# Editing an antibody Fv against a macadamia POLLENLESS 3-like protein

Our target was protein POLLENLESS 3-LIKE 2-like isoform X1 from Macadamia integrifolia, possibly just one domain of it.

Target sequence: MTHKVPVGDTPYVKAKNVQLMDKDPERAIPLFWAAINAGDRVDSALKDVAIVMKQQNRAEEAIEAIKSLRSRCSDQAQESLDNILLDLYKVPLFSFLF

Starting Fv, with heavy (HC) and light (LC) chains each numbered sequentially: VH: QVQLQQSGAELVKPGASVKLSCKASGYTFTSHYMYWVKQRPGQGLEWIGEIDPEDGETNFNEKFKSKATLTVDKSSSTAYMQLSSLTSEDSAVYYCTRAIFFDYWGQGTLVTVSA VL: DIQMTQSPASLSVSVGETVTITCRASENIFYNLAWYQQKQGKSPQLLVYALGILEDGVPSRFSGSGSGTQYSLKINSLQSEDFGSYYCQHAGKGGTTFGGGTKLEIK

Modelled complex:
């Protein structure tokens, strides 16, 4: 069997390897931001960084990340991001959808 | 290699308009918003506005809404900024730059408004 | 609109010293912060983005930090090539805002 390398050396792949293979969410967060700024799977990178921040008890940071960049994502991704926002909010749902 | 190449210096009279260009290369033009930034001599940086090259949607600093018009040409990977009703206050270097955190900048275009 | 108040406006220091430049935001901006260096006659260049991530090729003597409304750029062991102007930036929804700048001069 040949030596296995993750597909591509792109910033997003690096972030996923650190998150999932190294199991190091603190190092993964900045790598997801690098992927976002490089335009590398921005929809996925924003979703992933918000989920990792939530798991690290950084809900307020995750909310601000989504709110600041949501409009840069596809319509399908915006629906997924809205569901993540619902999970992050502690108050009645309809007061935070807008 | 990402490059933003801006058009050459402009010497214009008050009341005229000017159209500046910013040609992008080395990346997929529609993958990043394009931004325009003003810098007067000896002064700081001032954001003018942004454009999504995919659909041409814009957002402006309120100060520049009536001064600047932003467009793109996807086929040539070029962004444009038109400045109208020029005054001496519009004499500055104008930069194009890309991404959320401005990782690549054009070389700047000097606009001089002189009677 | 978010206001960015940058200080100091200018600073005169010697090679080898440690410098701290600060920006205060009018509200929490979290990771929506970047720092730029501009040498005289040149375009700005990204130094630090998303609060504390160094752009490729930026020396490790630069570091960004902060939380809430208070943010800092630190330059350890200043080198001669570090003189120039520095700007913080809020990069967020509805627009972007620069700090007023800090001119770093040789003492």
């Amino acid at each position: 069997m040949t030596h296995k390398v993750p597909v591509g050396d792109t910033p997003y792949v690096k972030a996923k390897n650190v998150q999932l293979m190294d199991k190091d969410p603190e190092r993964a967060i900045p790598l997801f931001w690098a992927a976002i700024n490089a335009g590398d799977r921005v929809d996925s990178a924003l979703k992933d960084v918000a989920i990792v921040m939530k798991q690290q008890n950084r809900a307020e940071e995750a909310i601000e990340a989504i709110k600041s960049l949501r409009s840069r994502c596809s319509d399908q991704a915006q629906e997924s991001l809205d569901n993540i926002l619902l999970d992050l909010y502690k108050v009645p749902l309809f007061s935070f959808l807008f | 290699q990402v490059q933003l190449q801006q058009s050459g210096a402009e010497l214009v009279k008050p009341g005229a308009s000017v159209k500046l260009s910013c040609k992008a290369s080395g990346y997929t033009f529609t993958s990043h918003y394009m931004y325009w930034v003003k810098q007067r001599p000896g002064q700081g940086l001032e954001w003018i506005g942004e454009i999504d090259p995919e659909d041409g949607e814009t957002n402006f600093n309120e100060k520049f809404k009536s001064k600047a018009t932003l467009t793109v040409d996807k086929s040539s990977s070029t962004a444009y900024m038109q400045l109208s009703s020029l005054t001496s206050e519009d004499s500055a270097v104008y930069y194009c730059t890309r991404a959320i955190f401005f990782d690549y900048w054009g070389q700047g275009t000097l606009v001089t408004v002189s009677a | 609109d978010i206001q960015m108040t940058q200080s100091p406006a200018s600073l005169s220091v010697s090679v080898g010293e440690t410098v701290t430049i600060t920006c205060r935001a009018s509200e929490n901006i979290f990771y929506n912060l970047a720092w730029y260096q501009q040498k005289q006659g040149k375009s700005p260049q990204l130094l630090v983005y998303a609060l504390g991530i160094l752009e490729d090729g930026v020396p490790s003597r630069f570091s960004g930090s902060g939380s809430g409304t208070q943010y800092s750029l630190k330059i350890n062991s200043l080198q001669s090539e570090d003189f120039g102007s520095y700007y913080c930036q809020h990069a967020g929804k509805g627009g972007t805002t620069f700090g007023g700048g800090t001119k770093l001069e040789i003492k």

Every structure and binding effect here was computed, and only experiments could confirm them.

1. We begin with HC Y33W, in CDR-H1, where the tyrosine lay against target Arg72. With the tryptophan installed, the Fv was predicted to be a superior binder, and it became the best design so far. HC Trp33 kept that contact, while LC Ile53 picked up target Trp33. The broader ring probably gave the arginine more surface to rest on.

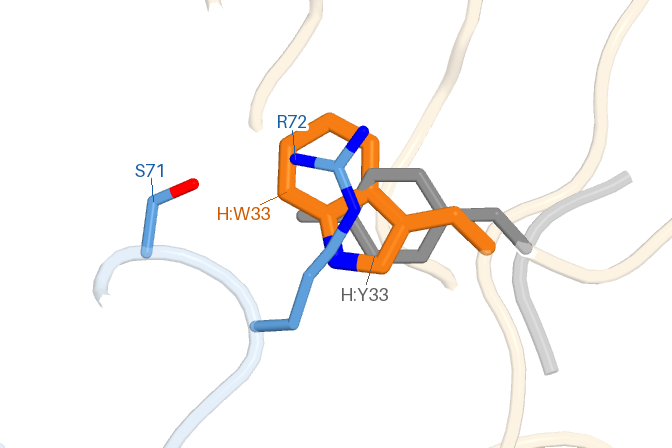
HC Y33W beside target Ser71 and Arg72, with the old side chain gray, the new one orange and the target's residues blue. Throughout, dashed lines are the polar contacts of just the one model drawn; the text counts only contacts that most of the models share.

2. Next came LC Y31E, in CDR-L1. This tyrosine packed against target Trp33, Met53 and Glu61, and hydrogen-bonded to Arg58 and Glu61. In predicted binding, the variant fell far short of the best design so far, and we kept the tyrosine. No reliable pose emerged, but losing a well-packed ring and bringing a negative charge near Glu61 were plausible costs in this setting.

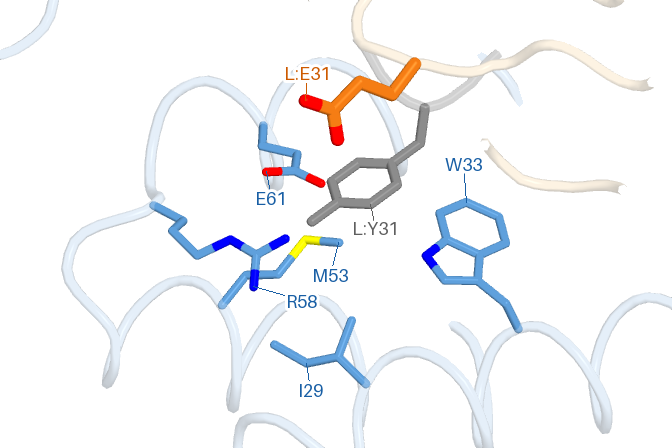
LC Y31E with target Ile29, Trp33, Met53, Arg58 and Glu61.

3. This variant paired HC S31D, in CDR-H1, with LC K93A, in CDR-L3. The serine grazed target Gly39, and the lysine only brushed target Lys67 and Ser68. Together, the edits left the Fv binding more tightly in the model, and both were carried forward. LC Ala93 made a backbone-to-backbone hydrogen bond with target Ser68 and packed on Arg72, while HC Asp31 found no lasting partner. LC Asn28 gained a hydrogen bond to target Glu60, though HC His32 lost two to the target's backbone. Removing a positive charge near Lys67 may have helped, but neither edit was tested alone.

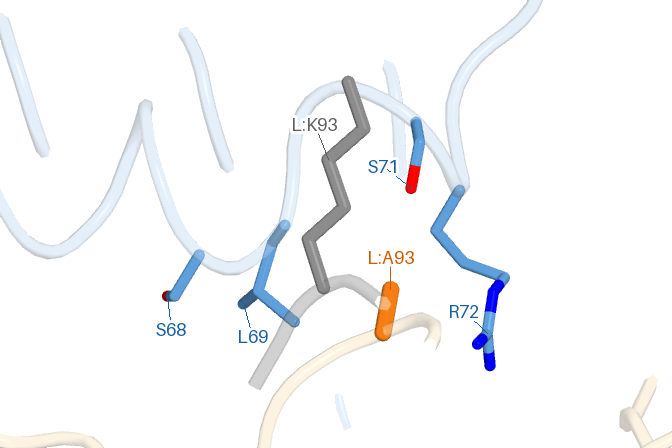
LC K93A with target Ser68, Leu69, Ser71 and Arg72, the old binder laid onto the new pose.

4. We then come to HC E50Y, in CDR-H2, together with LC A93L. The glutamate formed a salt bridge with target Arg72, and the alanine touched that same arginine and Ser68. Predicted affinity turned out far lower, and neither edit was kept. The model could not place this variant with confidence. Tyrosine cannot replace the charge pairing, and leucine may have crowded the target's helix, so either could have been responsible.

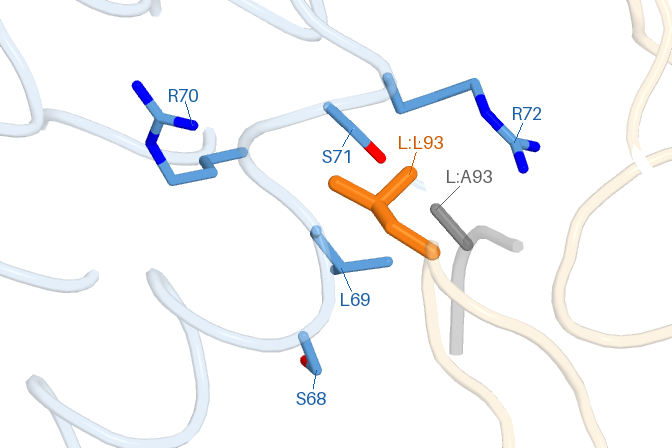
LC A93L near target Ser68, Leu69 and Arg72, the variant laid onto the earlier design's pose.

5. LC N32L changed a CDR-L1 asparagine that hydrogen-bonded to target Ser68 and the backbone of Glu64. Per the model, the edit enhanced recognition of the target, giving us a new best design so far. The leucine packed against target Trp33, Glu64, Ser68 and Leu69. Both of the asparagine's bonds were gone, as was the one from LC Tyr31 to target Glu61. Apparently, filling the greasy space by Trp33 and Leu69 was worth more than those polar contacts.

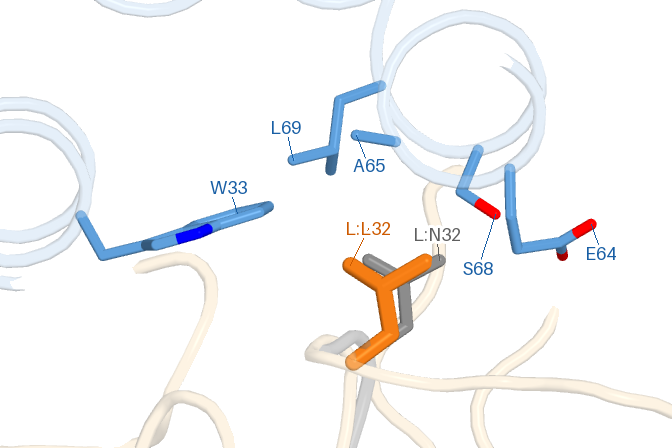
LC N32L among target Trp33, Glu64, Ala65, Ser68 and Leu69.

6. Here HC A99G came with LC L32I, I53L and G92E. HC Ala99, in CDR-H3, lightly touched target Asn37, and LC Leu32 filled the site we just saw. LC Ile53, in CDR-L2, rested on target Pro30, while LC Gly92, in CDR-L3, skimmed Ser68. The variant was predicted to engage the target far less strongly than the best design so far, and was dropped. With no dependable pose, we cannot assign blame. Isoleucine branches nearer the backbone than leucine, and glutamate needs much more room than glycine, so poor fit was one possibility.

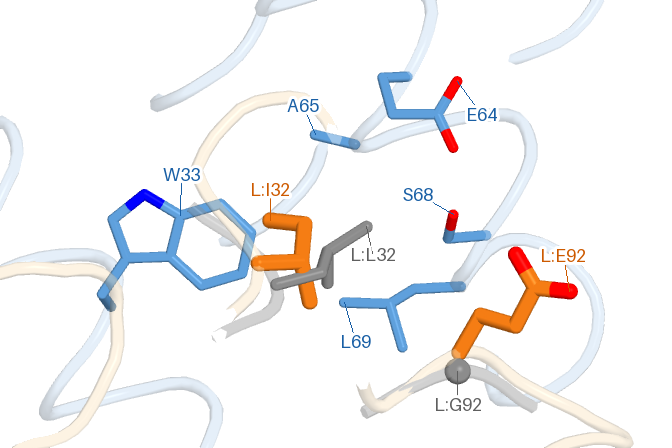
LC L32I and G92E near target Trp33, Glu64, Ser68 and Leu69, the variant laid onto the earlier design's pose.

7. LC Y31E returned, now beside LC Leu32. The tyrosine packed on target Ile29, Trp33 and Met53 and hydrogen-bonded to Arg58. With glutamate installed, the Fv was predicted to be a far inferior binder, so the tyrosine stayed. This time we had a pose to examine. The glutamate sat near the like charge of target Glu61 with none of the ring's packing, and LC Leu32 lost touch with target Ser68 and Leu69. In this background, the edit seemed to unsettle its neighbor too.

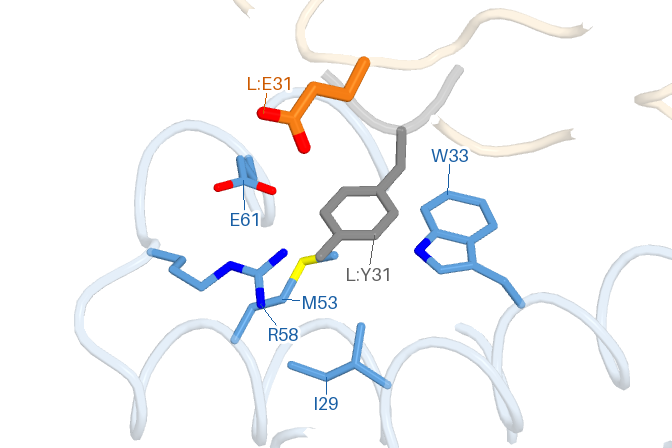
LC Y31E alongside target Ile29, Trp33, Met53, Arg58 and Glu61.

8. Now consider HC Y35Q, E50Y and A99S with LC A50V. HC Tyr35, in CDR-H1, and HC Glu50 held target Arg72 by a hydrogen bond and a salt bridge. HC Ala99 grazed target Asn37, and LC Ala50, in CDR-L2, lay on target Trp33. The variant's computed binding greatly underperformed the best design so far, and we kept none of it. HC Ser99 bonded to the backbone of Asn37, and LC Val50 still met Trp33. However, HC Gln35 had no stable contact, HC Tyr50 merely brushed target Ser71, and LC Tyr31 lost some packing. Stripping Arg72 of two polar partners was a likely cost, though the edits were not separated.

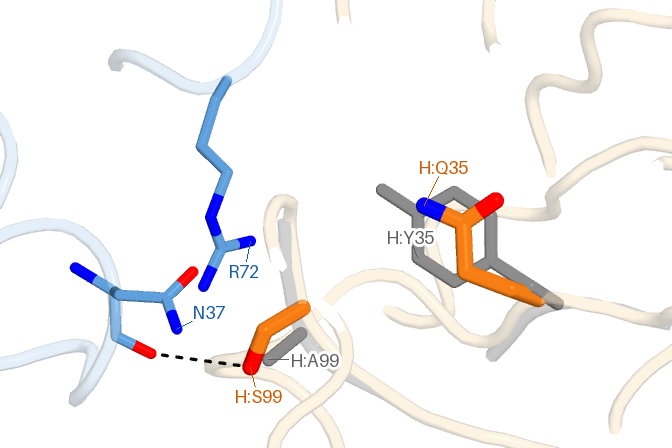
HC A99S and Y35Q with target Asn37 and Arg72.

9. This variant combined HC W33Y and A99G with LC L32N and A93K. HC Trp33 and LC Ala93 touched target Arg72, the latter also bonding to Ser68. HC Ala99 skimmed target Asn37, and LC Leu32 packed between target Trp33 and Leu69. The edits left predicted binding much weaker, and were discarded. No convincing pose was found. Three of them restored starting residues, so undoing earlier gains probably contributed, while the glycine's share remained unknown.

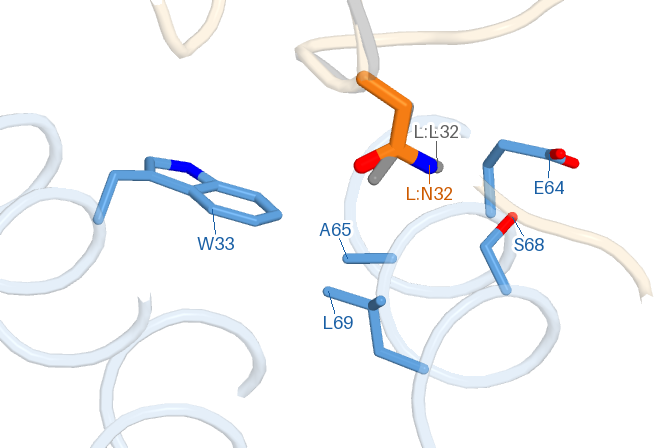
LC L32N near target Trp33, Glu64, Ser68 and Leu69, the variant laid onto the earlier design's pose.

10. Next, HC I100V accompanied LC Y31E. The isoleucine, in CDR-H3, packed on target Leu69 and bonded through its backbone to Asn37, while the tyrosine touched target Ile29, Trp33, Met53 and Arg58. Computed affinity came out far lower, and the pair was set aside. The valine kept both of the isoleucine's contacts. LC Glu31 again lay near target Glu61, with the same losses at LC Leu32 as in variant 7, so the light-chain edit was the likelier cause.

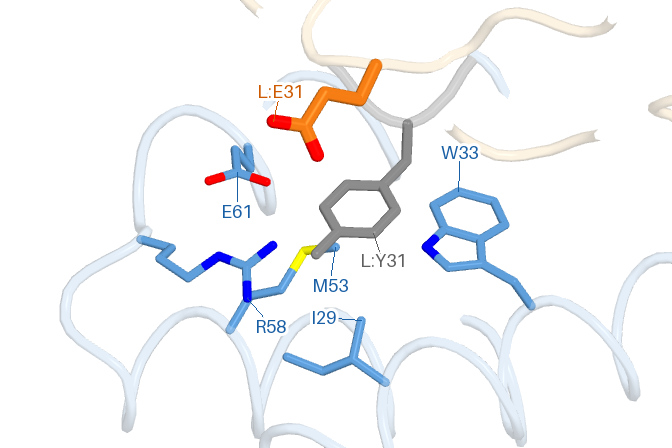
LC Y31E and target residues Ile29, Trp33, Met53, Arg58 and Glu61.

11. Here LC Y31E was paired with HC E57K, in CDR-H2. The tyrosine had the contacts just described, and HC Glu57 had no regular partner on the target. According to the model, the pair severely impaired recognition, and the best design so far stood. The lysine just reached target Ser71, and HC Ile100 gained contact with Arg72. But LC Glu31 still faced target Glu61 and LC Leu32 again lost packing, suggesting the same local problem.

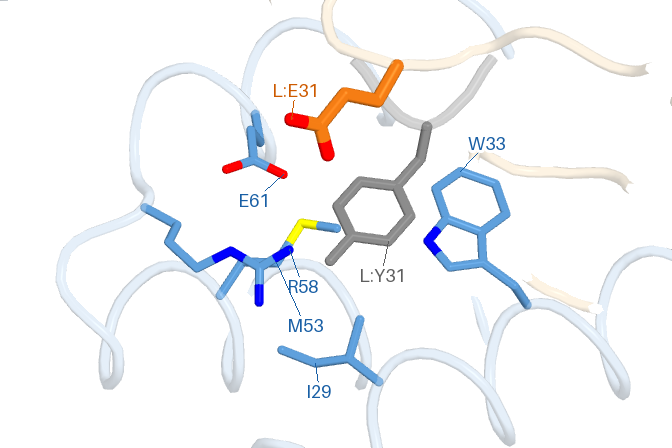
LC Y31E shown against target Ile29, Trp33, Met53, Arg58 and Glu61.

12. HC E57K was then tried alone, reversing the charge of that unengaged glutamate. The variant was predicted to engage the target less strongly than the best design so far, and was not kept. The lysine only grazed target Ser71 and Asp75, forming no salt bridge. LC Tyr49 gained contact with target Asn37, while LC Ala93 lost Arg72. Perhaps a less negative loop suited that arginine less well, but the contacts offered no clear explanation.

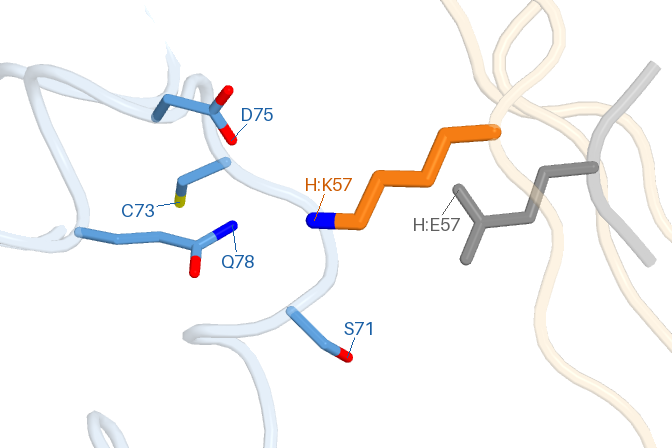
HC E57K near target Ser71, Cys73, Asp75 and Gln78.

13. This variant brought together HC H32N and F102P with LC Y31E and A91V. HC His32, in CDR-H1, packed on target Ala38 and bonded to its backbone, and LC Tyr31 still touched target Ile29, Trp33, Met53 and Arg58. Neither HC Phe102, in CDR-H3, nor LC Ala91, in CDR-L3, made steady contact. With these edits installed, the Fv was predicted to be a superior binder, and it became the best design so far. LC Glu31 now formed a salt bridge with target Arg58 and packed on Trp33 and Glu61, despite the latter's like charge. LC Val91 reached target Leu69, HC Asn32 bonded to the backbone of target Asn37, and HC Pro102 made no lasting contact. HC Trp33 also gained a bond to the backbone of target Arg72. The companion edits may have seated the Fv so that the glutamate could find its partner, but none can be credited individually.

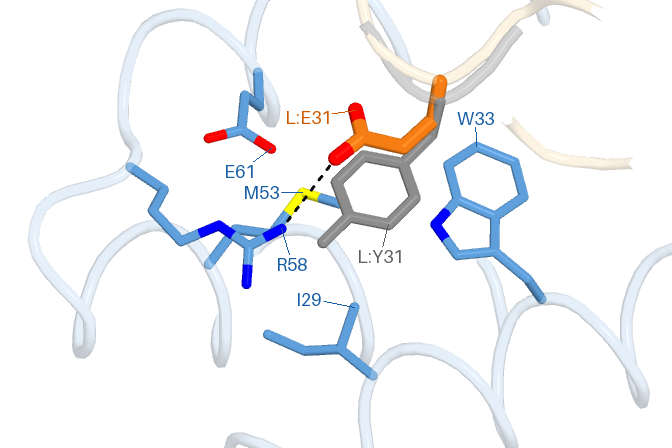
LC Y31E amid target Ile29, Trp33, Met53, Arg58 and Glu61.

14. From that design came LC E31Y with L32P. The glutamate paired with target Arg58 and touched Trp33 and Glu61, while the leucine packed on target Trp33, Glu64 and Leu69. Modelled binding underperformed the best design so far, so both edits were dropped. The tyrosine recovered its broad packing and its hydrogen bond to Arg58, but the proline touched only target Ser68. HC Asn32 and Tyr35 also lost their hydrogen bonds to the target. Losing the leucine's packing may have outweighed whatever the ring restored.

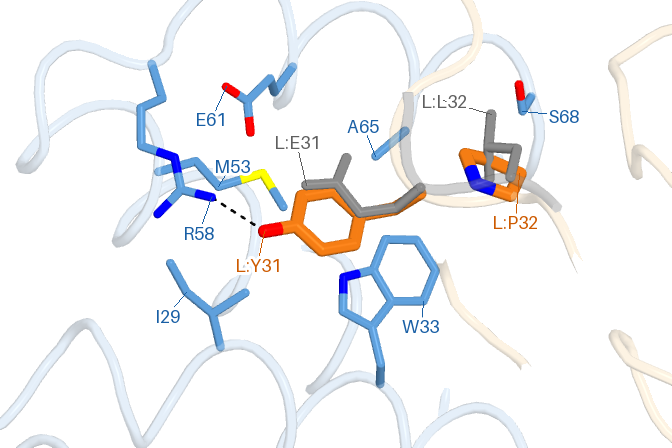
LC E31Y and L32P with target Trp33, Met53, Arg58, Glu61 and Ser68.

15. Next were HC F101L and LC G92L. The phenylalanine, in CDR-H3, packed on target Trp33 and Asn37 and bonded through its backbone to Asn37. The glycine's backbone bonded to target Arg72. The edits left the Fv binding far less tightly in the prediction, and we kept neither. There was no trustworthy pose to inspect. Losing the aromatic ring could have hurt, as could adding bulk where the backbone approached the target closely.

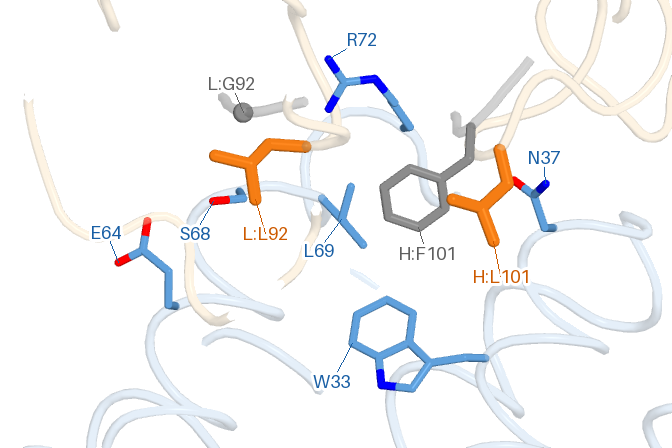
HC F101L and LC G92L near target Trp33, Asn37, Ser68 and Arg72, the variant laid onto the earlier design's pose.

16. LC L32F put an aromatic ring in place of the leucine that touched target Trp33, Glu64 and Leu69. Predicted affinity turned out far lower, and the leucine stayed. The phenylalanine met Trp33, Glu64 and Ala65, but not Leu69. Meanwhile, HC Phe101 and LC Glu31 lost target Trp33, and LC Val91 lost target Leu69. The ring was probably too bulky, holding its neighbors off the surface.

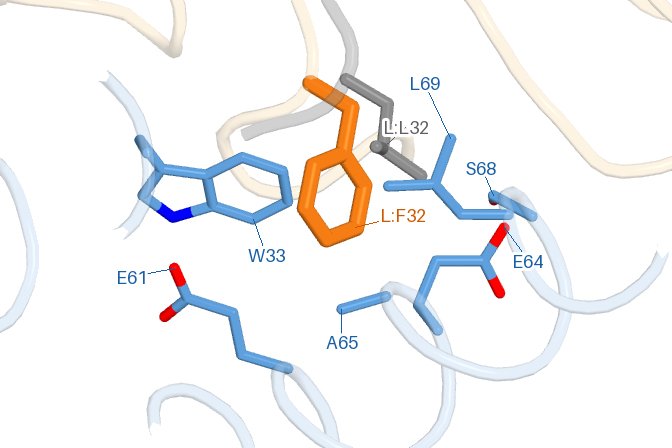
LC L32F among target Trp33, Glu61, Glu64, Ala65, Ser68 and Leu69.

17. LC L32G removed that same side chain from between target Trp33, Glu64 and Leu69. Per the model, the edit greatly impaired recognition, and it was not kept. The glycine made no steady contact, presumably leaving the space empty. Taken with the phenylalanine, this suggested a site that needs filling but has limited room.

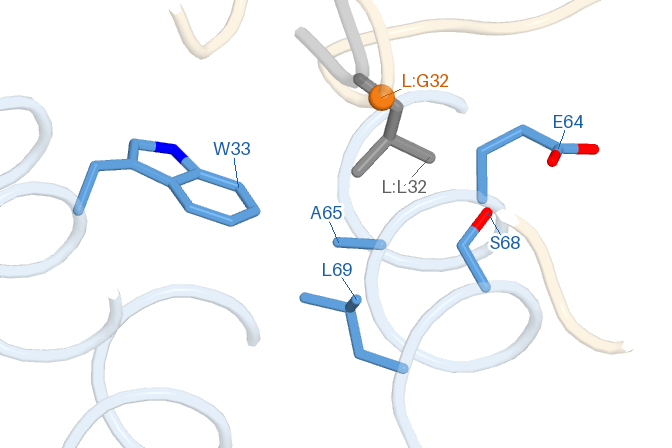
LC L32G with target Trp33, Glu64, Ala65, Ser68 and Leu69.

The best design overall was variant 13, which had a confidently modelled interface and was predicted to bind far better than the start. It carried HC S31D, H32N, Y33W and F102P, and LC Y31E, N32L, A91V and K93A.

Its sequence: VH: QVQLQQSGAELVKPGASVKLSCKASGYTFTDNWMYWVKQRPGQGLEWIGEIDPEDGETNFNEKFKSKATLTVDKSSSTAYMQLSSLTSEDSAVYYCTRAIFPDYWGQGTLVTVSA VL: DIQMTQSPASLSVSVGETVTITCRASENIFELLAWYQQKQGKSPQLLVYALGILEDGVPSRFSGSGSGTQYSLKINSLQSEDFGSYYCQHVGAGGTTFGGGTKLEIK

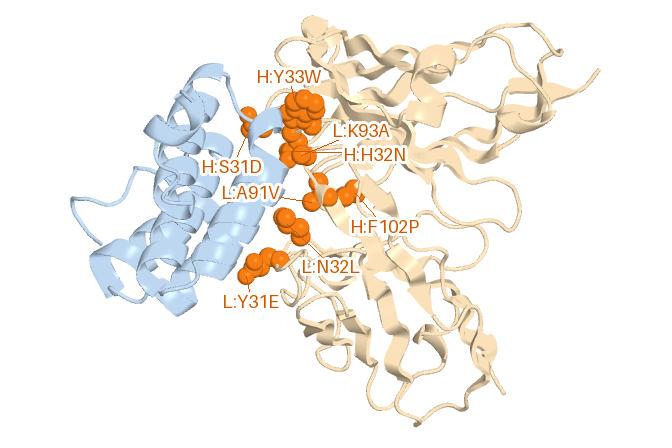
The whole final complex, with the target pale blue, the binder pale orange and the side chains that differ from the start as orange spheres.

So what does this target want? The predictions favored surrounding target Arg72 with a broad ring at HC 33, a hydrogen-bonding tyrosine at HC 35 and an acid at HC 50. At target Trp33 and Leu69, they favored nonpolar packing from LC Leu32, supported by HC Ile100 and Phe101 and LC Val91. Target Asn37 was held by hydrogen bonds from HC Asn32 and the CDR-H3 backbone. Small residues at LC 92 and 93 accompanied backbone bonds to target Arg72 and Ser68, although those positions were only ever edited alongside others.

The predictions argued against phenylalanine or glycine at LC 32 and lysine at HC 57, and variants that removed the HC Glu50 salt bridge or enlarged LC 92 or 93 fared badly. At LC 31, tyrosine was the safer choice in the earlier backgrounds. Glutamate there was favored only in a combination where it reached target Arg58, so an acid beside target Glu61 is best avoided unless the model also gives it a positive partner.